Interviewer: The target is a Dim1 family protein of the thioredoxin-like superfamily, from Mesangiospermae.

Target sequence: MSYLLPHLHSGWAVDQAILAEEERLVVIRFGHDWDETCMQMDEVLASVAETIKNFAVIYLVDITEVPDFNTMYELYDPSTVMFFFRNKHIMIDLGTGNNNKINWAMKDKQEFIDIVETVYRGARKGRGLVIAPKDYSTKYRY

Starting binder: MNLYQQMIHAEYKANLAKTAEEVAELLARFEELLKEFKAENEGVTEGEAGEKVKVAEKRIGFARAHIKEILAELQ

Structure prediction before any mutation:
């Protein structure tokens, strides 16, 4: 499913993608297309991309090909999803204790859509932190 | 990390900070790094190198504004 989503191949391309969107949320999955956790996450991402295209754009980044962000975003998990709006890194309180990223494969398509809508609406109001519509502190993470 | 990466990392850490003092220290370090970045890239305005500096400066400007917003909310 990763082949259905656009890939960014350099740190400069990532920075450009983040800067390019004035009205949409930028969603970036850092990891590897061949990683099992990423494959699960990318299945959901690819399945919702068309549904959310009016308020979000999704990009994939291979962290070996593009190592520029590894230390600065602490990309130590197999899969990391981060949100940006108008170049601002948008936090989301998922109840997990790490508001900067989703670092597991979220399996429910509607739950992910609800998160994107919540982040988008909060970011448009100028918020740097939004509260997720569901508490994920009791869910499995990979 | 290079100067640019250190500045963006400061924004990342500011998002996780719990006190205004932590964010103020991050912003102070950010400002020092920005002075060094500007000095290193003085006069770099043309070609691909110039375009990369412009992109970096835009990202830096937004990161700076964001850290200041976080600080203001904690005070």
């Amino acid at each position: 499913m990763s082949y259905l989503l656009p890939h960014l191949h350099s740190g400069w391309a990532v920075d450009q993608a983040i800067l390019a969107e004035e009205e949409r949320l930028v969603v970036i999955r850092f990891g590897h297309d061949w990683d099992e956790t990423c494959m699960q996450m990318d299945e959901v991402l690819a399945s919702v991309a068309e549904t959310i295209k009016n308020f979000a754009v999704i990009y994939l980044v291979d962290i070996t090909e593009v190592p520029d962000f590894n230390t600065m975003y602490e990309l130590y998990d197999p899969s990391t999803v981060m949100f940006f709006f108008r170049n601002k890194h948008i936090m989301i309180d998922l109840g997990t204790g790490n508001n900067n990223k989703i670092n597991w494969a979220m399996k429910d398509k509607q739950e992910f859509i609800d998160i994107v809508e919540t982040v988008y609406r909060g970011a448009r109001k100028g918020r740097g932190l939004v509260i997720a519509p569901k508490d994920y502190s009791t869910k499995y993470r990979y | 990390m290079n100067l640019y990466q250190q500045m963006i990392h400061a924004e990342y850490k500011a998002n996780l900070a719990k006190t205004a003092e932590e964010v103020a220290e991050l912003l102070a370090r950010f400002e020092e790094l920005l002075k060094e970045f500007k000095a290193e890239n003085e006069g770099v305005t043309e070609g691909e190198a110039g375009e990369k500096v412009k992109v970096a400066e835009k990202r830096i400007g937004f990161a700076r504004a964001h850290i200041k917003e976080i600080l203001a909310e904690l005070q």

Designer: All structures and binding changes here are computational predictions, not observations.

Interviewer: What does F62T do, in the binder's third helix?

Designer: Predicted binding is much stronger. Phenylalanine rests against target L19 and N87, whereas threonine hydrogen-bonds to N87 and touches target K88. The backbone of binder K58 also bonds to N87. A small polar side chain seems to suit this polar loop. This becomes the baseline.

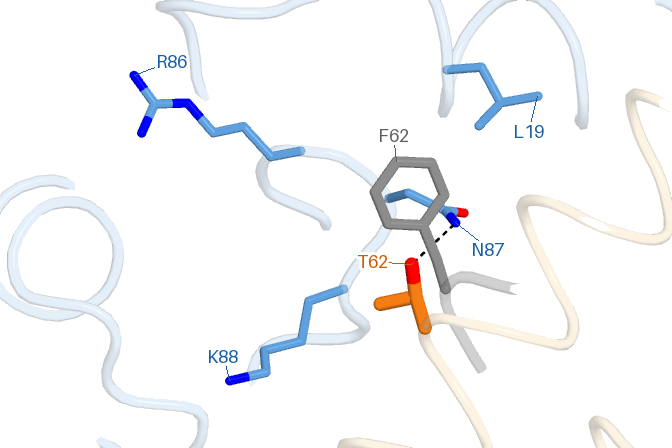
F62T near target L19, N87 and K88, with the old side chain gray, the new one orange and target residues blue. Only one of the repeated predictions is pictured each time, with dashes for its possible hydrogen bonds; only those that persist from model to model count as bonds in the text.

Interviewer: And R59W, a turn earlier?

Designer: The calculation strongly disfavors it. Arginine forms a salt bridge with target D15 and hydrogen bonds with Y73 and N87. Tryptophan replaces these with contacts to target F84, N87 and K88, and binder Y4 loses its bond to D15. A rigid, uncharged ring probably fits poorly here.

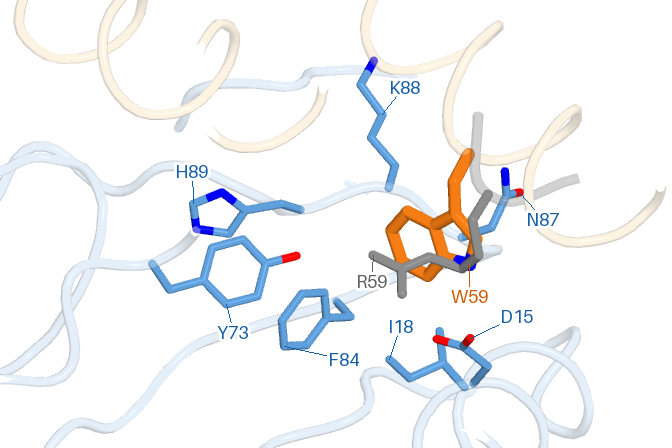
R59W with target D15, Y73, F84 and N87.

Interviewer: What about V55E+R59L?

Designer: This variant is far less likely to bind, by the model, which cannot place it reliably. Glutamate puts a charge where valine meets target W12 and L19, and leucine cannot make arginine's salt bridge. Either could be responsible.

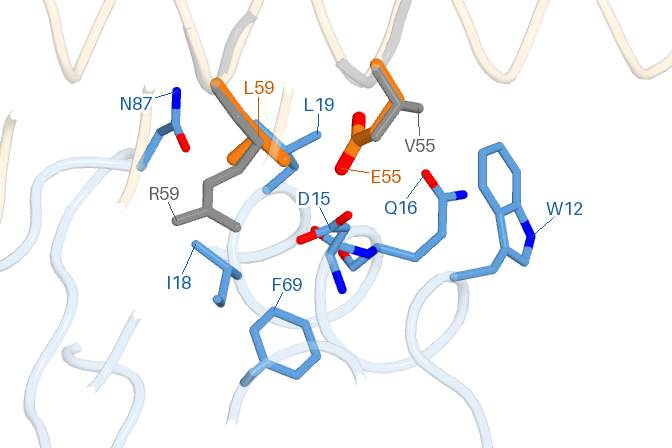
V55E+R59L laid onto the baseline's pose, near target W12, D15 and L19.

Interviewer: And Y4F+R59L?

Designer: Predicted affinity is lower. In the first helix, F4 lacks the hydroxyl that bonds to target D15 and only grazes target M72. L59 touches D15 and L19 but makes no polar bonds, and binder Y12 loses its bond to the target Y73 backbone. The substitutions' effects cannot be separated.

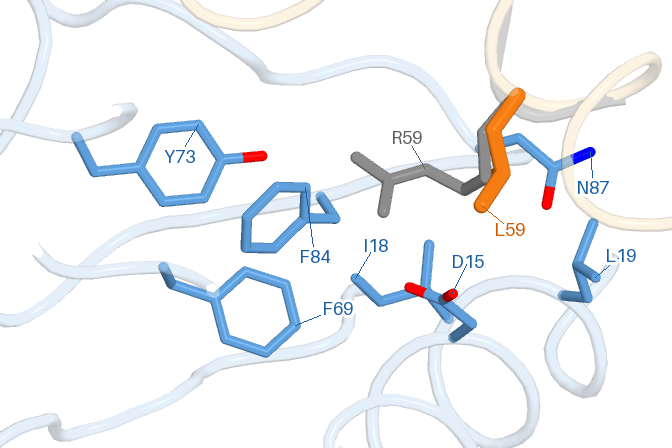
R59L with target D15, L19 and Y73.

Interviewer: How does K52Y fare?

Designer: It is predicted to be neutral. Both side chains lie against target W12 from the third helix, so the ring seems to add little. K52 stays.

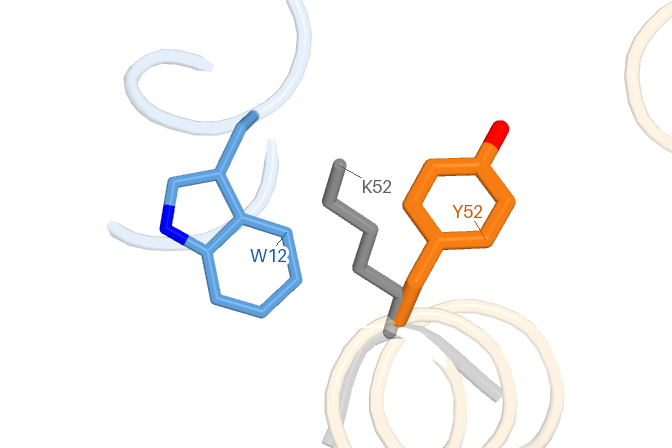
K52Y beside target W12.

Interviewer: What about Y12F, in the first helix?

Designer: Predicted binding is weaker. The ring stays against target Y73, E74 and N100 and also meets M82 and H89, but the hydrogen bonds to K101 and the Y73 backbone disappear. That suggests the hydroxyl is worth more than the added contact.

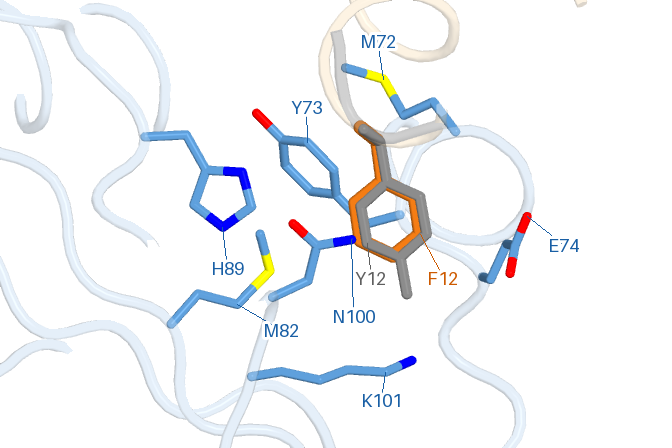
Y12F among target Y73, E74, H89, N100 and K101.

Interviewer: And A63S+I70Y, both in the third helix?

Designer: The pair is favored by the calculation. Position 63 has no lasting target contact before or after, while Y70 reaches target M91, which isoleucine does not. Aromatic rings often sit well against methionine, though neither substitution is assessed alone. Both join the baseline.

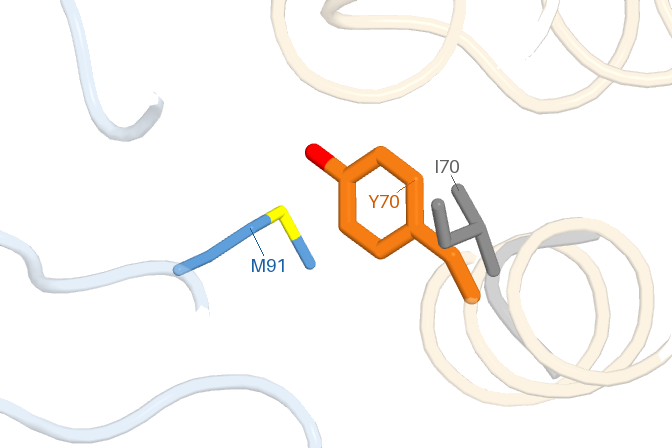
I70Y beside target M91.

Interviewer: What does K38I do?

Designer: Predicted affinity is essentially unchanged. This position in the second helix makes no sustained target contact with either side chain, so lysine stays.

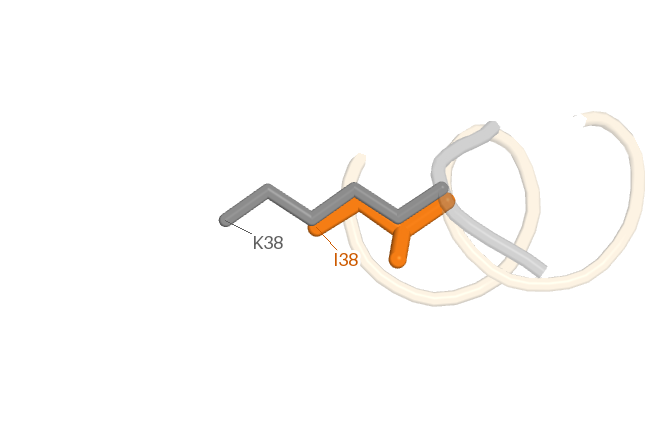
K38I, with no target residue close enough to draw.

Interviewer: And K58L, in the third helix?

Designer: The calculation has no real preference. Leucine touches target L19 as lysine does, and the bond to target N87 persists because it uses the binder's backbone. The baseline keeps K58.

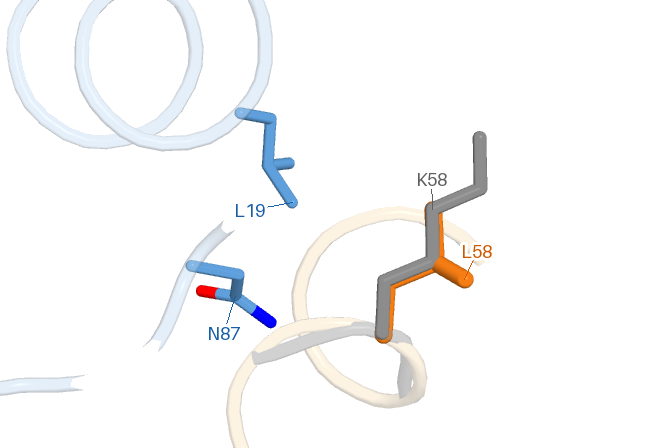
K58L with target L19 and N87.

Interviewer: What happens with V55M?

Designer: It is about as likely to bind, by the model. Methionine keeps valine's contacts with target W12 and L19 and adds D15 and Q16. The extra reach brings no evident gain, and valine remains.

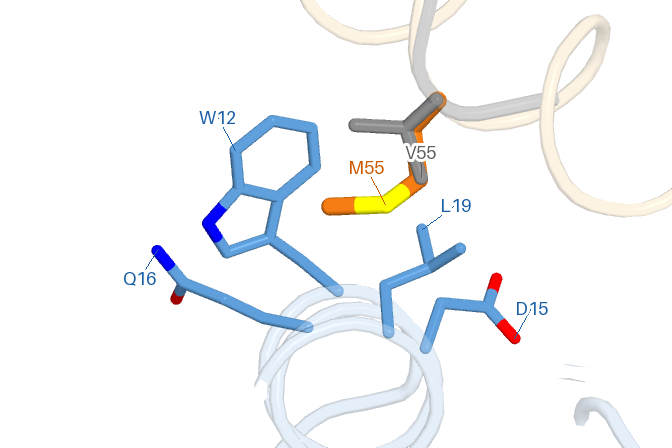
V55M against target W12, D15, Q16 and L19.

Interviewer: How about R59Y?

Designer: It is predicted to be highly deleterious. Tyrosine touches target N87 but gives up arginine's links to D15, I18, L19 and Y73. Binder Y4 and T62 also lose their bonds to D15 and N87, respectively. As with tryptophan, an uncharged ring seems unsuitable.

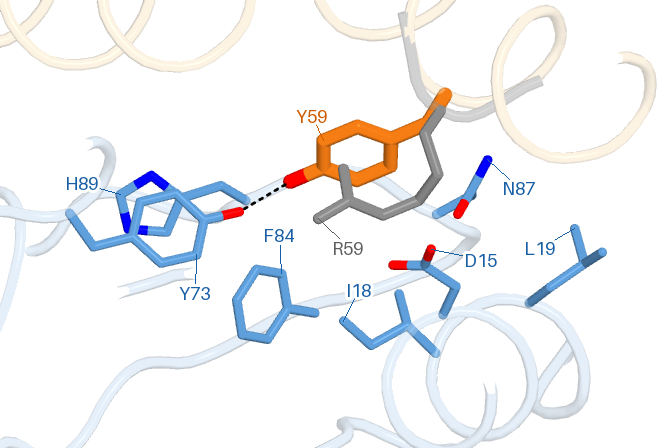
R59Y near target D15, Y73 and N87.

Interviewer: And Y12R?

Designer: Predicted binding is much weaker, with no dependable placement on the target. Arginine can form hydrogen bonds, but presumably cannot replace the tyrosine ring lying against target Y73, E74 and N100.

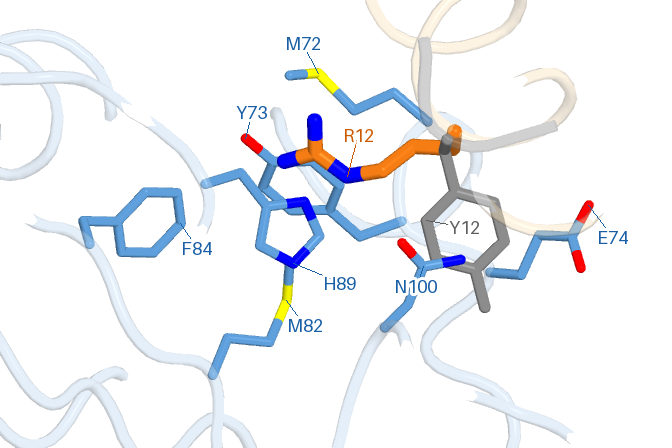
Y12R laid onto the baseline's pose, near target Y73, E74 and N100.

Interviewer: What about R59K?

Designer: Predicted affinity is higher. Lysine bonds to the backbone of target N87, and binder H66 gains contact with target G128. Yet arginine's D15 salt bridge and Y73 bond vanish, as do the bonds from binder Y4 to D15 and from K58 and T62 to N87. The contacts do not readily explain the gain. Across these variants, a flexible, positive side chain seems to matter more than that particular salt bridge. K59 enters the baseline.

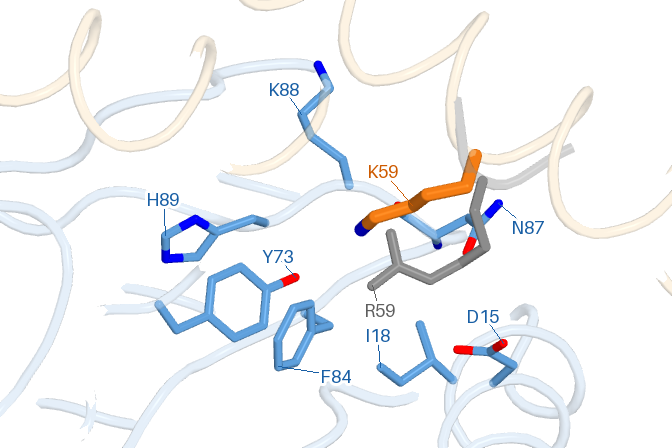
R59K with target D15, Y73 and N87.

Interviewer: How does Y12F+A39E do?

Designer: The calculation disfavors it heavily. F12 keeps its ring contacts but loses the hydrogen bond to target K101, and binder H66 loses contact with target G128. Position 39, in the second helix, has no consistent target contact either way. Y12F alone is also unfavorable on an earlier baseline, but A39E may contribute.

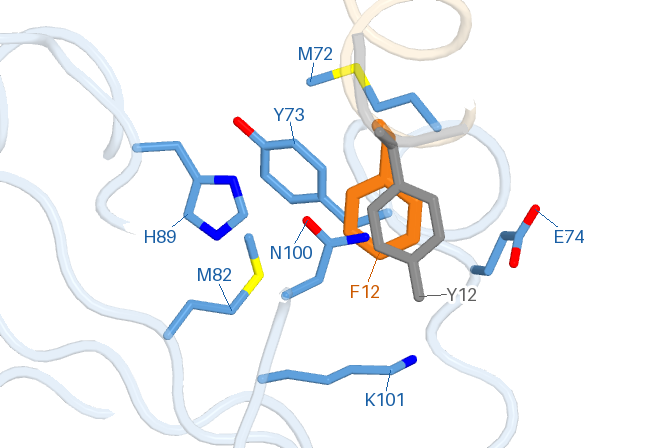
Y12F with target Y73, H89, N100 and K101.

Interviewer: And E11K+H66Y?

Designer: Predicted affinity is far lower. In the third helix, H66 bonds to the backbones of target H89 and G128 and touches K88 and M91. Tyrosine keeps only M91, which binder Y70 no longer reaches. Position 11, in the first helix, stays marginal, brushing target H89 and now M91. Binder Y12 regains its bond to the target Y73 backbone. Losing histidine's bonds is a plausible cause, but the charge reversal could matter too.

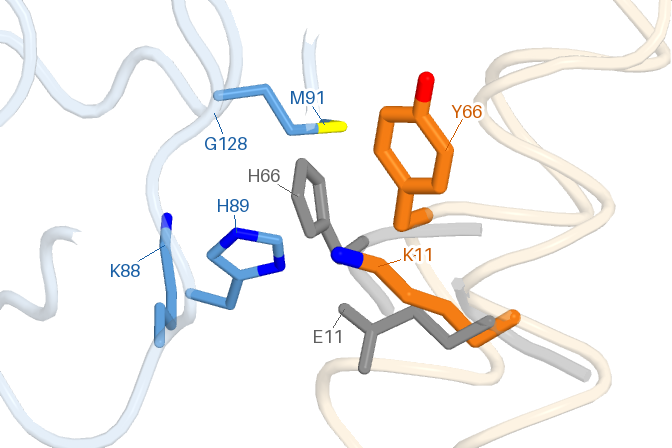
E11K+H66Y near target K88, H89, M91 and G128.

Interviewer: What does H9L do?

Designer: It is much less likely to bind, by the model, which finds no convincing arrangement. From the first helix, histidine leans on target M72 and hydrogen-bonds to E74. Leucine cannot make that bond, which may explain the loss.

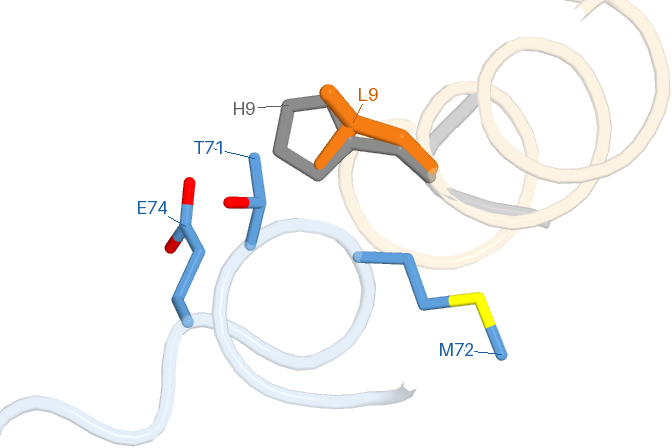
H9L near target T71, M72 and E74.

Interviewer: Which design is best overall?

Designer: It carries R59K+F62T+A63S+I70Y. Its predicted binding is much stronger than the starting binder's, and the model is confident in its interface.

Final sequence: MNLYQQMIHAEYKANLAKTAEEVAELLARFEELLKEFKAENEGVTEGEAGEKVKVAEKKIGTSRAHIKEYLAELQ

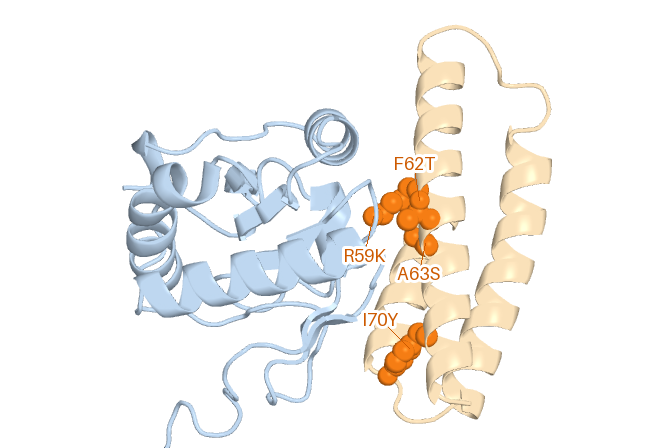
The final complex, with the target pale blue, the binder pale orange and side chains that differ from the start as orange spheres.

Interviewer: What does this target want from a binder?

Designer: The predictions favor a first helix that combines rings with hydrogen bonds. Binder H9 engages target M72 and E74, while Y12 lies against Y73, E74 and N100 and bonds to K101. Binder I8 against M72, K13 paired with E74 and N15 bonded to N100 support them, though none is varied here.

In the third helix, they favor flexible, positive lysine at 59 and small, polar threonine at 62, beside target N87 and K88. Histidine at 66 bonds to the target backbone, and binder E69 pairs with K88. Y70 against target M91 is favored together with S63. Binder positions 52, 55 and 58 tolerate the hydrophobic or aromatic replacements tried singly, without gain.

The predictions argue against aromatic rings at 59, phenylalanine at 62, leucine at 9, and removing the hydroxyl or ring of Y12. E55, L59 and Y66 are also suspect, though they appear only in combinations.